Interviewer: What is the target, and where does the binder sit?

Designer: It is mitogen-activated protein kinase kinase kinase 7-like isoform X1 from Drosophila innubila, possibly just one domain of it. The binder, a nanobody, sits on a patch of loops and helices. All structures and changes in binding here are computed from modelled interfaces, and none is measured.

Interviewer: The target sequence is: MILDRIYKTEYTAPEVLVESKYTEKSDVYSFGIILWEVMSRKKPFSEMSLLEIMDKVQKGIRPDLNDANIFKNTNPIKDFNTKCWHSDPQKRPTMKNLILSLGNMLLSA

The starting nanobody is: QVQLQESGGGLVQAGGSLRLSCAASGSISSNNYMTWYRQAPGKQREWVATMTSYGIPTYASSVEGRFTLSRDNAKNTVYLQMNSLKPEDTAVYYCNLYQGNKDYWGQGTQVTVSS

Here is the predicted structure of the unmutated complex.
Amino acid sequence: MILDRIYKTEYTAPEVLVESKYTEKSDVYSFGIILWEVMSRKKPFSEMSLLEIMDKVQKGIRPDLNDANIFKNTNPIKDFNTKCWHSDPQKRPTMKNLILSLGNMLLSA
Amino acid sequence: QVQLQESGGGLVQAGGSLRLSCAASGSISSNNYMTWYRQAPGKQREWVATMTSYGIPTYASSVEGRFTLSRDNAKNTVYLQMNSLKPEDTAVYYCNLYQGNKDYWGQGTQVTVSS
């Protein structure tokens, strides 16, 4: 399910869109978009054309975290979400750390 | 309505530094992006750097490592610290605010880097 979304522009990391540099970190980016979609119950970039998405995402524009309000005390999740879709792949968590961080957040709920 | 006021441009020698400011006023959304663009005479406008309302900057490769963007949300102001300036950085620098699928533009501030 998550992997099926990796090939759509709305979920694709900027370094993949521009340079085709697919890595584990580009999957972490796609997870960040999906996490936002779950938390907001909205489609990412729904009012943008393909070209607008490519342009805006390359410039660091992301879905509106103010839309991600469906759970109480979402600030740690929003903070984590921001790291996942960071423009610099090296600043994104590894997939291993992503899984550990999610596990910790779920156990403390 | 939104108004943008740039300041801090000027003449500087190569290797020098300048700090640009862009203050936004009016109806400012909590989710917005403040961006610097630049345009040299006879060239297309070039993206320089974007700052989210959450304080995450993104830079064009031509300026990364030399320019630093910061934001004061209480003042709706972004600051572009430009270090190690080169003659090719000479341009009019424009501030942009993106919110609600609309772009708002400042009038620009001239930066001139002499060799």

Numbering runs sequentially along each chain, with no antibody scheme. Each mutant is made from the best design so far, the template. What happens with nanobody Tyr33 to Met plus Thr58 to Ser?

Designer: Tyr33, in CDR1, lies against target Ile61 and hydrogen-bonds to the Arg62 backbone. Thr58, in CDR2, touches target Lys59 and hydrogen-bonds to Ser87. The pair is predicted to diminish binding sharply. No reliable bound arrangement emerges, and the two effects cannot be separated.

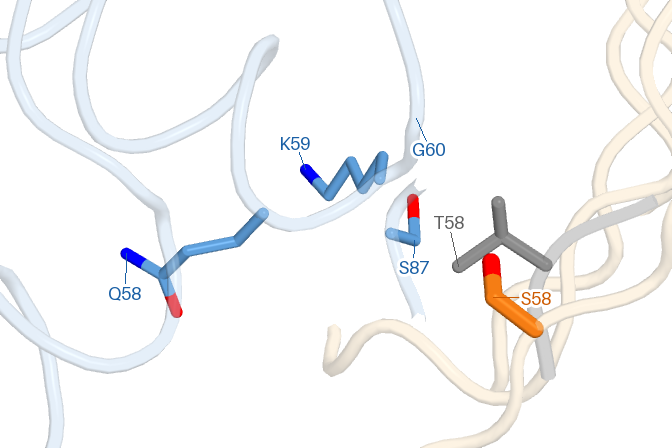
Thr58 to Ser near target Lys59 and Ser87, with the old side chain gray, the new one orange and target residues blue. In every panel, a dashed line is a polar contact in that particular model; the text goes by what most predictions agree on, which may be fewer bonds.

Interviewer: What about Tyr33 to Glu with Tyr54 to Thr?

Designer: Tyr33 meets target Ile61 and Arg62, while Tyr54, in CDR2, rests on target Leu65. This is predicted to diminish binding greatly, leaving the nanobody's placement uncertain. Taking two rings away from hydrophobic partners is a plausible cause.

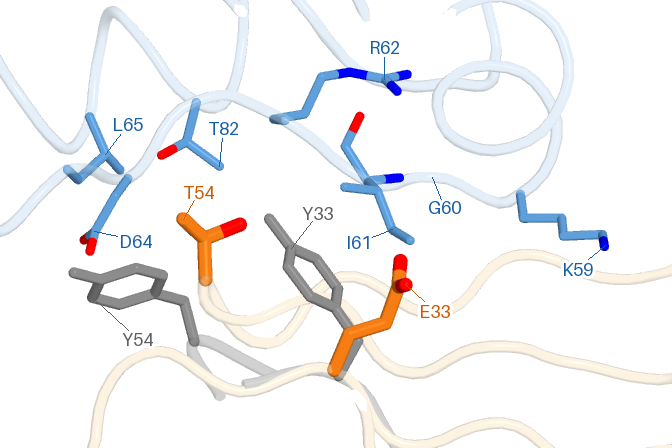
Tyr33 to Glu and Tyr54 to Thr, overlaid on the template's pose near target Ile61, Arg62 and Leu65.

Interviewer: And Ser30 to Thr with Tyr54 to Ile?

Designer: Ser30, in CDR1, hydrogen-bonds to target Asn66, and Tyr54 contacts target Leu65. Predicted binding is much diminished, with no dependable pose. Both new side chains branch near the backbone, which may fit poorly.

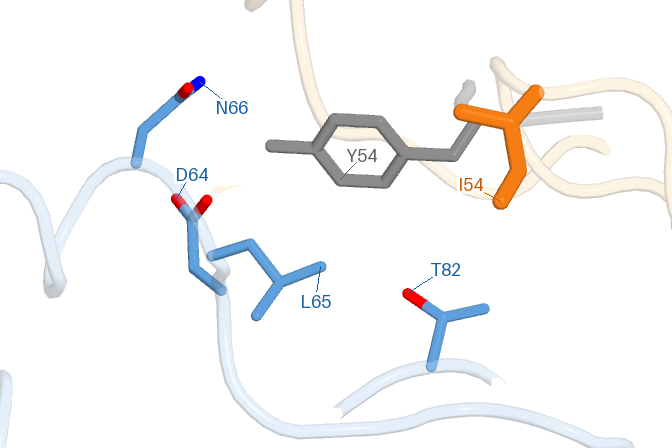
Tyr54 to Ile beside target Leu65 and Thr82.

Interviewer: What does Thr50 to Pro do?

Designer: Thr50, in CDR2, sits against target Lys59, which the nanobody's framework also contacts through Tyr37 and Trp47. Proline is predicted to diminish binding severely. The pose is unresolved, but proline lacks a backbone NH and may distort the strand supporting these contacts.

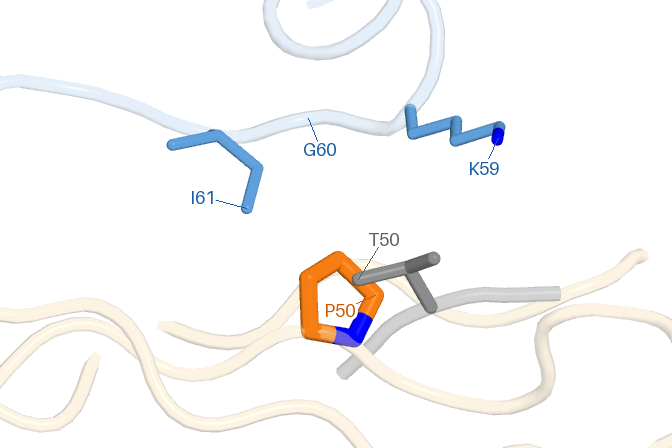
Thr50 to Pro near target Lys59, Gly60 and Ile61.

Interviewer: How about Thr58 to Asn?

Designer: The threonine contacts target Lys59 and Ser87. Asparagine is predicted to boost binding, and this mutant becomes the template. It keeps both contacts and adds a hydrogen bond to the Lys59 backbone, probably because its amide reaches farther than the hydroxyl.

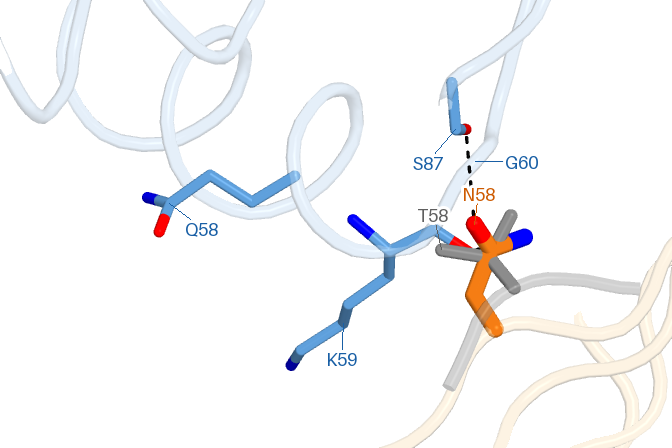
Thr58 to Asn beside target Lys59 and Ser87.

Interviewer: And Thr52 to Val?

Designer: Thr52, in CDR2, only grazes target Gly60. Valine is predicted to diminish binding greatly, and no clear pose emerges. So faint a contact doesn't explain that. Valine has nearly the same shape, so the lost hydroxyl may matter to the loop itself.

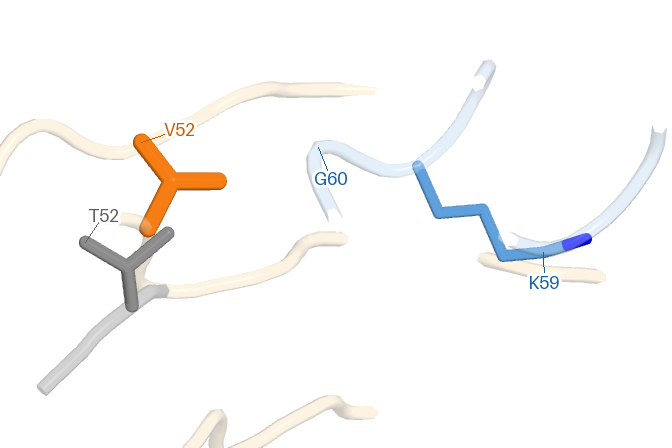
Thr52 to Val near target Lys59 and Gly60.

Interviewer: What about Tyr33 to Leu with Asn101 to Arg?

Designer: Tyr33 engages target Ile61 and Arg62, and Asn101, in CDR3, hydrogen-bonds to target Glu47. Together the edits are predicted to diminish binding steeply. Arginine could in principle pair with glutamate, but there is no trustworthy pose to inspect, and either edit could be responsible.

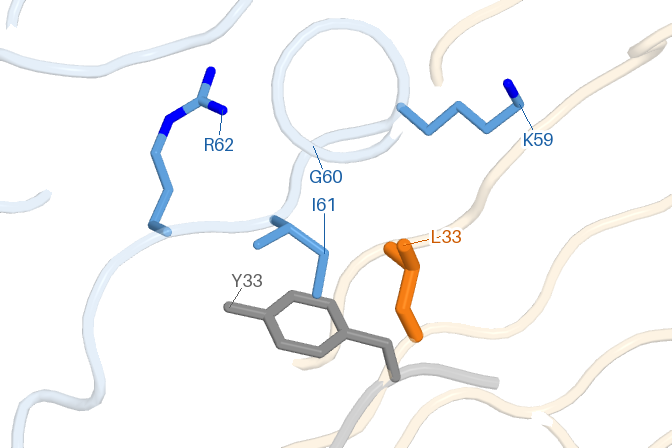
Tyr33 to Leu beside target Ile61 and Arg62.

Interviewer: And Ser30 to Thr with Tyr98 to Ser?

Designer: Ser30 bonds to target Asn66, while Tyr98, in CDR3, lies against target Lys56 and Ile61. Modelled binding diminishes sharply, and the placement is unclear. Serine is probably too small to cover that surface, though the edit at 30 may contribute.

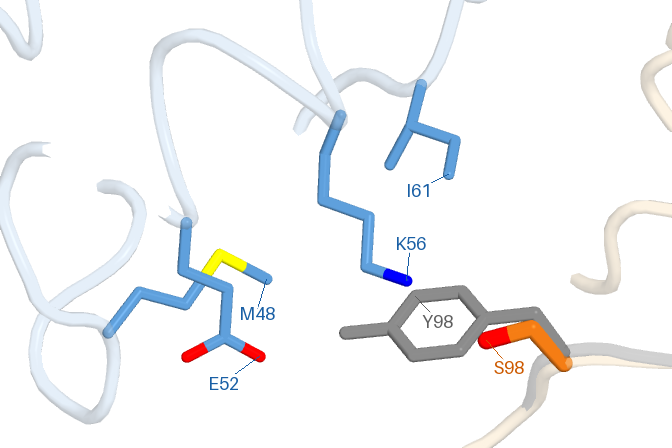
Tyr98 to Ser, overlaid on the template's pose near target Lys56 and Ile61.

Interviewer: What does Tyr33 to Met do alone?

Designer: It replaces the ring on target Ile61 and the hydrogen bond to the Arg62 backbone. That is predicted to diminish binding greatly, with no settled pose. A flexible hydrophobic chain apparently cannot stand in for the flat ring.

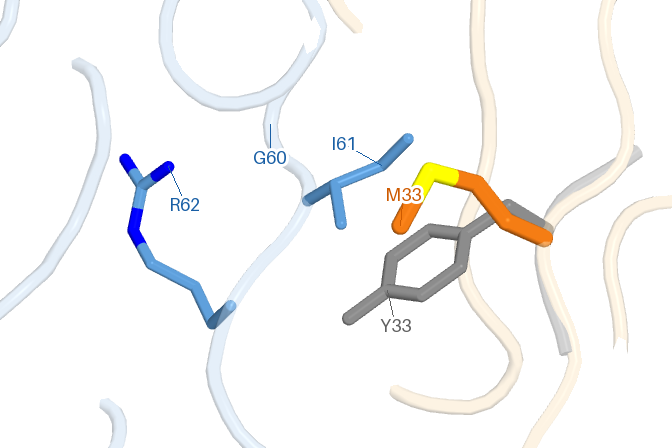
Tyr33 to Met, overlaid on the template's pose near target Gly60, Ile61 and Arg62.

Interviewer: How about Ser30 to Ile, Tyr54 to Arg and Tyr98 to His?

Designer: In this template, Ser30 bonds to target Asn66, Tyr54 touches target Thr82, and Tyr98 covers target Lys56 and Ile61. The trio is predicted to diminish binding heavily. With the pose in doubt and several contacts altered at once, no single edit can be blamed.

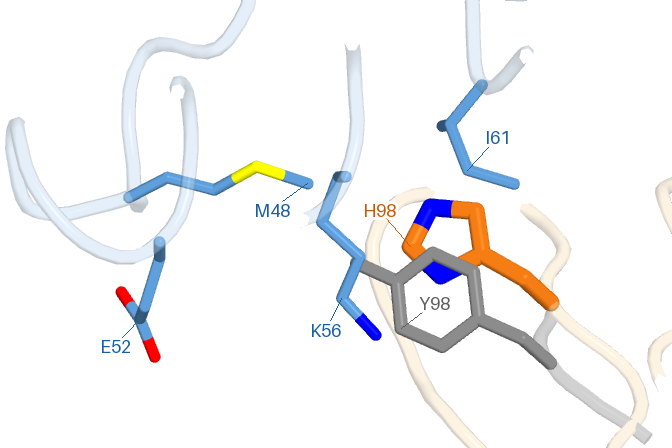
Tyr98 to His near target Lys56 and Ile61.

Interviewer: And Tyr98 to Lys?

Designer: The ring rests on target Lys56 and Ile61. Lysine is predicted to diminish binding by a wide margin. No firm pose results, but it likely gives up ring contact while bringing a positive charge near Lys56.

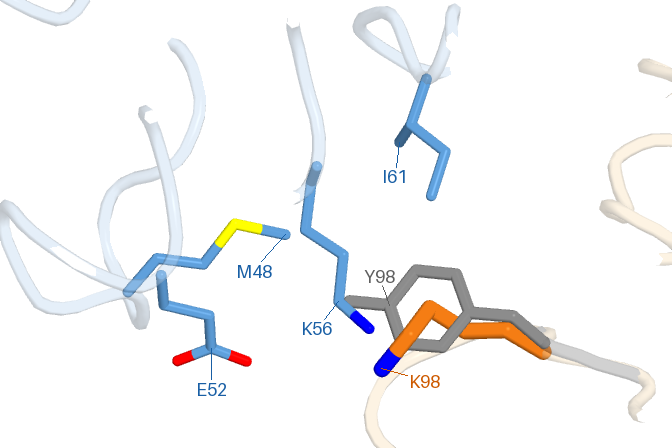
Tyr98 to Lys, overlaid on the template's pose near target Lys56 and Ile61.

Interviewer: What about Tyr33 to Phe, Ile56 to Ser and Tyr98 to Trp?

Designer: Both tyrosines touch target Ile61, with Tyr33 also reaching target Arg62 and Tyr98 target Lys56. Ile56, in CDR2, leans on target His86. The combination is predicted to diminish binding greatly. Phe33 lies along target Gly60, Ile61 and Arg62 without the hydrogen bond, Trp98 keeps the old partners, and Tyr54 gains target Leu65. Ser56 hardly reaches His86. That loss may be the cost, although tryptophan's bulk could also matter.

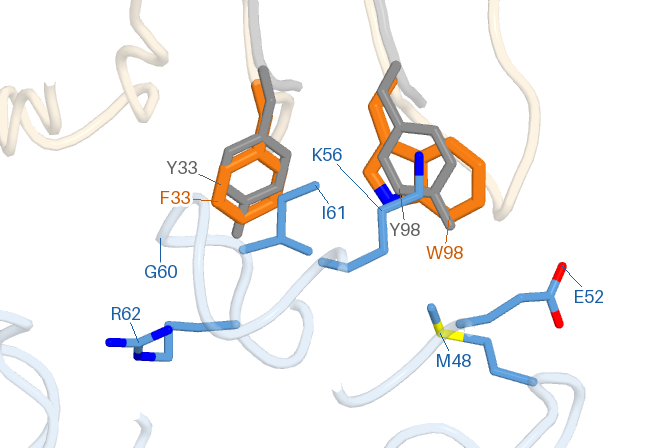
Tyr33 to Phe and Tyr98 to Trp near target Lys56, Gly60, Ile61 and Arg62.

Interviewer: And Thr50 to Asp with Tyr54 to Arg?

Designer: Thr50 contacts target Lys59, and Tyr54 target Thr82. Expected binding is greatly diminished, without a credible pose. Aspartate near lysine can be attractive, but burying a charge or losing the ring at 54 may outweigh that.

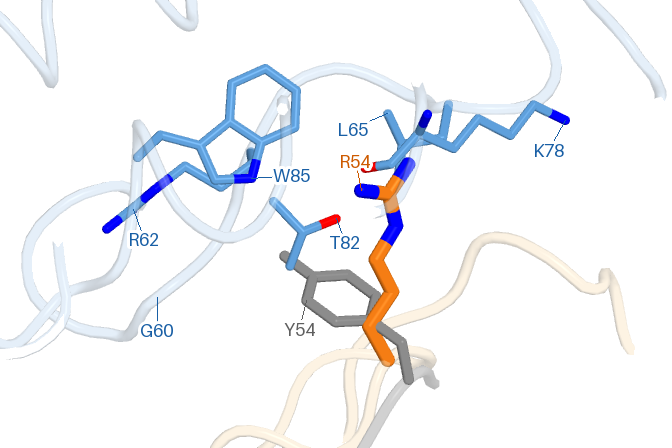
Tyr54 to Arg, overlaid on the template's pose near target Leu65, Thr82 and Trp85.

Interviewer: What happens with Asn31 to Asp and Gly100 to Arg?

Designer: Asn31, in CDR1, touches target Asp64, while Gly100, in CDR3, has no consistent partner. The pair is predicted to boost binding, and both edits enter the template. Asp31 contacts target Asp64 and Leu65 and hydrogen-bonds to the Leu65 backbone. Arg100 just brushes Asp64, and nanobody Ser29 gains a hydrogen bond to target Asn66. The new bonds and the arginine's charge may offset placing two aspartates close together, but neither edit is isolated.

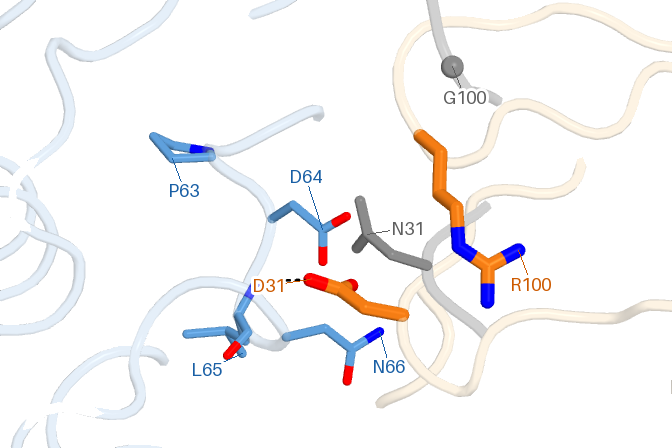
Asn31 to Asp and Gly100 to Arg near target Asp64, Leu65 and Asn66.

Interviewer: What about taking Asn58 back to Thr?

Designer: Asn58 lies against target Lys59 and hydrogen-bonds to its backbone and to Ser87. Reverting is predicted to diminish binding sharply, so asparagine stays. Threonine only skims both partners, and Tyr54 loses a hydrogen bond to target Trp85, though Tyr33 gains target Gly60. The amide's reach may help seat all of CDR2.

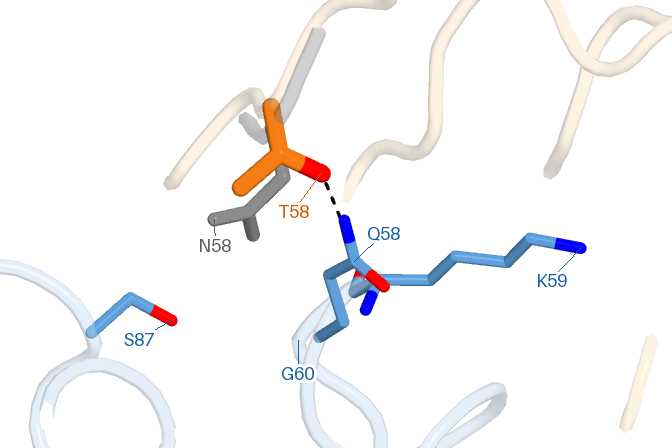
Asn58 to Thr beside target Lys59 and Ser87.

Interviewer: And Tyr33 to Phe with Ile56 to Phe?

Designer: Tyr33 holds target Ile61 and the Arg62 backbone, and Ile56 meets target His86. These edits are predicted to boost binding, and both are carried forward. Phe33 trades its hydrogen bond for contact along target Gly60, Ile61 and Arg62, while Phe56 spans target Thr82 and His86. Since Phe33 also appears in a poor mutant, the larger side chain at 56 is a tempting but unproven explanation.

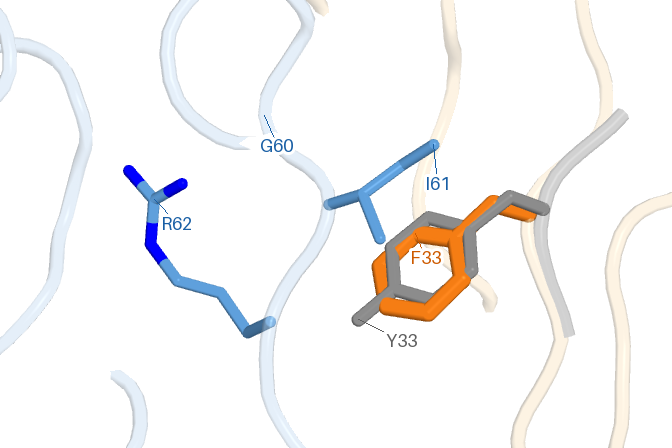
Tyr33 to Phe beside target Gly60, Ile61 and Arg62.

Interviewer: How about Ser29 to Lys, Phe33 to Tyr and Thr52 to Ser?

Designer: Ser29, in CDR1, bonds to target Asn66, Phe33 covers target Gly60 through Arg62, and Thr52 grazes Gly60. Predicted binding gets a boost, making this the template. Tyr33 regains its bond to the Arg62 backbone. Lys29 scarcely meets Asn66, but the Asp31 backbone now bonds there, and Ser52 has no lasting contact. The gained bonds may explain the result, though credit belongs to the set.

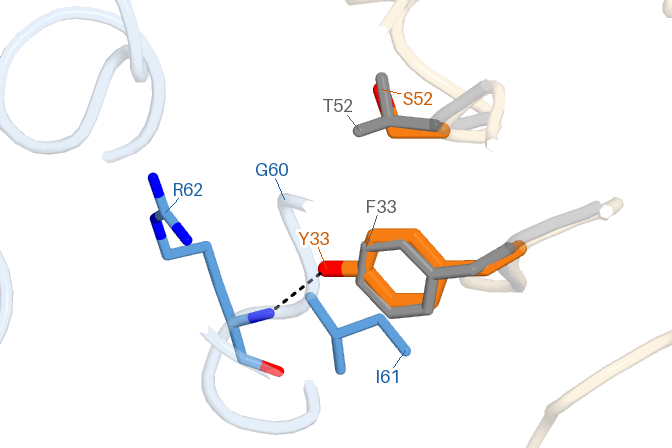
Phe33 to Tyr and Thr52 to Ser near target Gly60, Ile61 and Arg62.

Interviewer: And Tyr33 to His?

Designer: Tyrosine again contacts target Ile61 and the Arg62 backbone. Histidine is predicted to diminish binding, so the template stands. It keeps Ile61 but bonds to the target's Gly60 backbone instead, and nanobody Tyr37 loses its hydrogen bond to target Lys59. The smaller ring may shift how the nanobody sits.

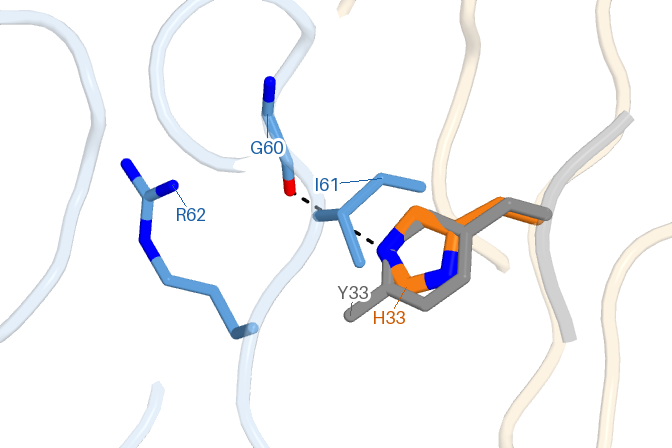
Tyr33 to His beside target Gly60, Ile61 and Arg62.

Interviewer: Which design is best overall?

Designer: The one carrying Ser29 to Lys, Asn31 to Asp, Thr52 to Ser, Ile56 to Phe, Thr58 to Asn and Gly100 to Arg. Together these are predicted to boost binding greatly over the start, with a confidently modelled interface. Here Arg100 forms salt bridges with target Asp64 and Asp67, despite lying near target Lys42.

Its sequence is: QVQLQESGGGLVQAGGSLRLSCAASGSIKSDNYMTWYRQAPGKQREWVATMSSYGFPNYASSVEGRFTLSRDNAKNTVYLQMNSLKPEDTAVYYCNLYQRNKDYWGQGTQVTVSS

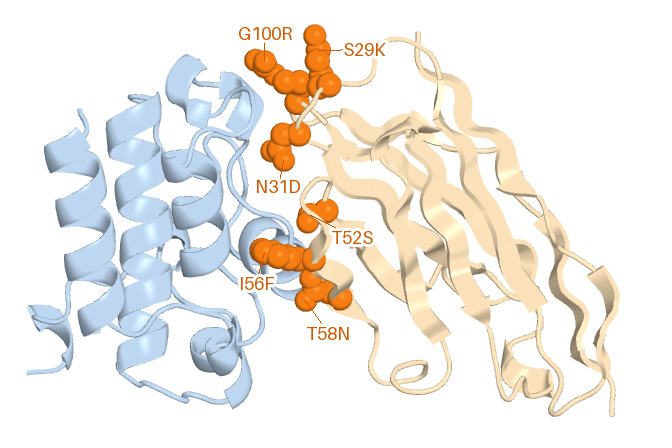
The final complex, with the target pale blue, the nanobody pale orange and side chains that differ from the start as orange spheres.

Interviewer: So what does this target want from a binder?

Designer: The predictions favor aromatic rings across the site: Tyr33 and Tyr98 around target Ile61, Tyr54 on target Leu65 and Thr82, and Phe56 on target Thr82 and His86. Phenylalanine can also serve at 33 in some combinations. They favor surrounding target Lys59 with Tyr37, Trp47 and Asn58, whose amide also reaches target Ser87 and is the best-isolated gain. Along target Asp64 to Asp67, they favor hydrogen bonds from Ser30 and Asp31 and a positive charge at 100. Position 52 seems to suit a small side chain with a hydroxyl. They argue against methionine or histidine at 33, proline at 50, valine at 52, threonine at 58 and lysine at 98.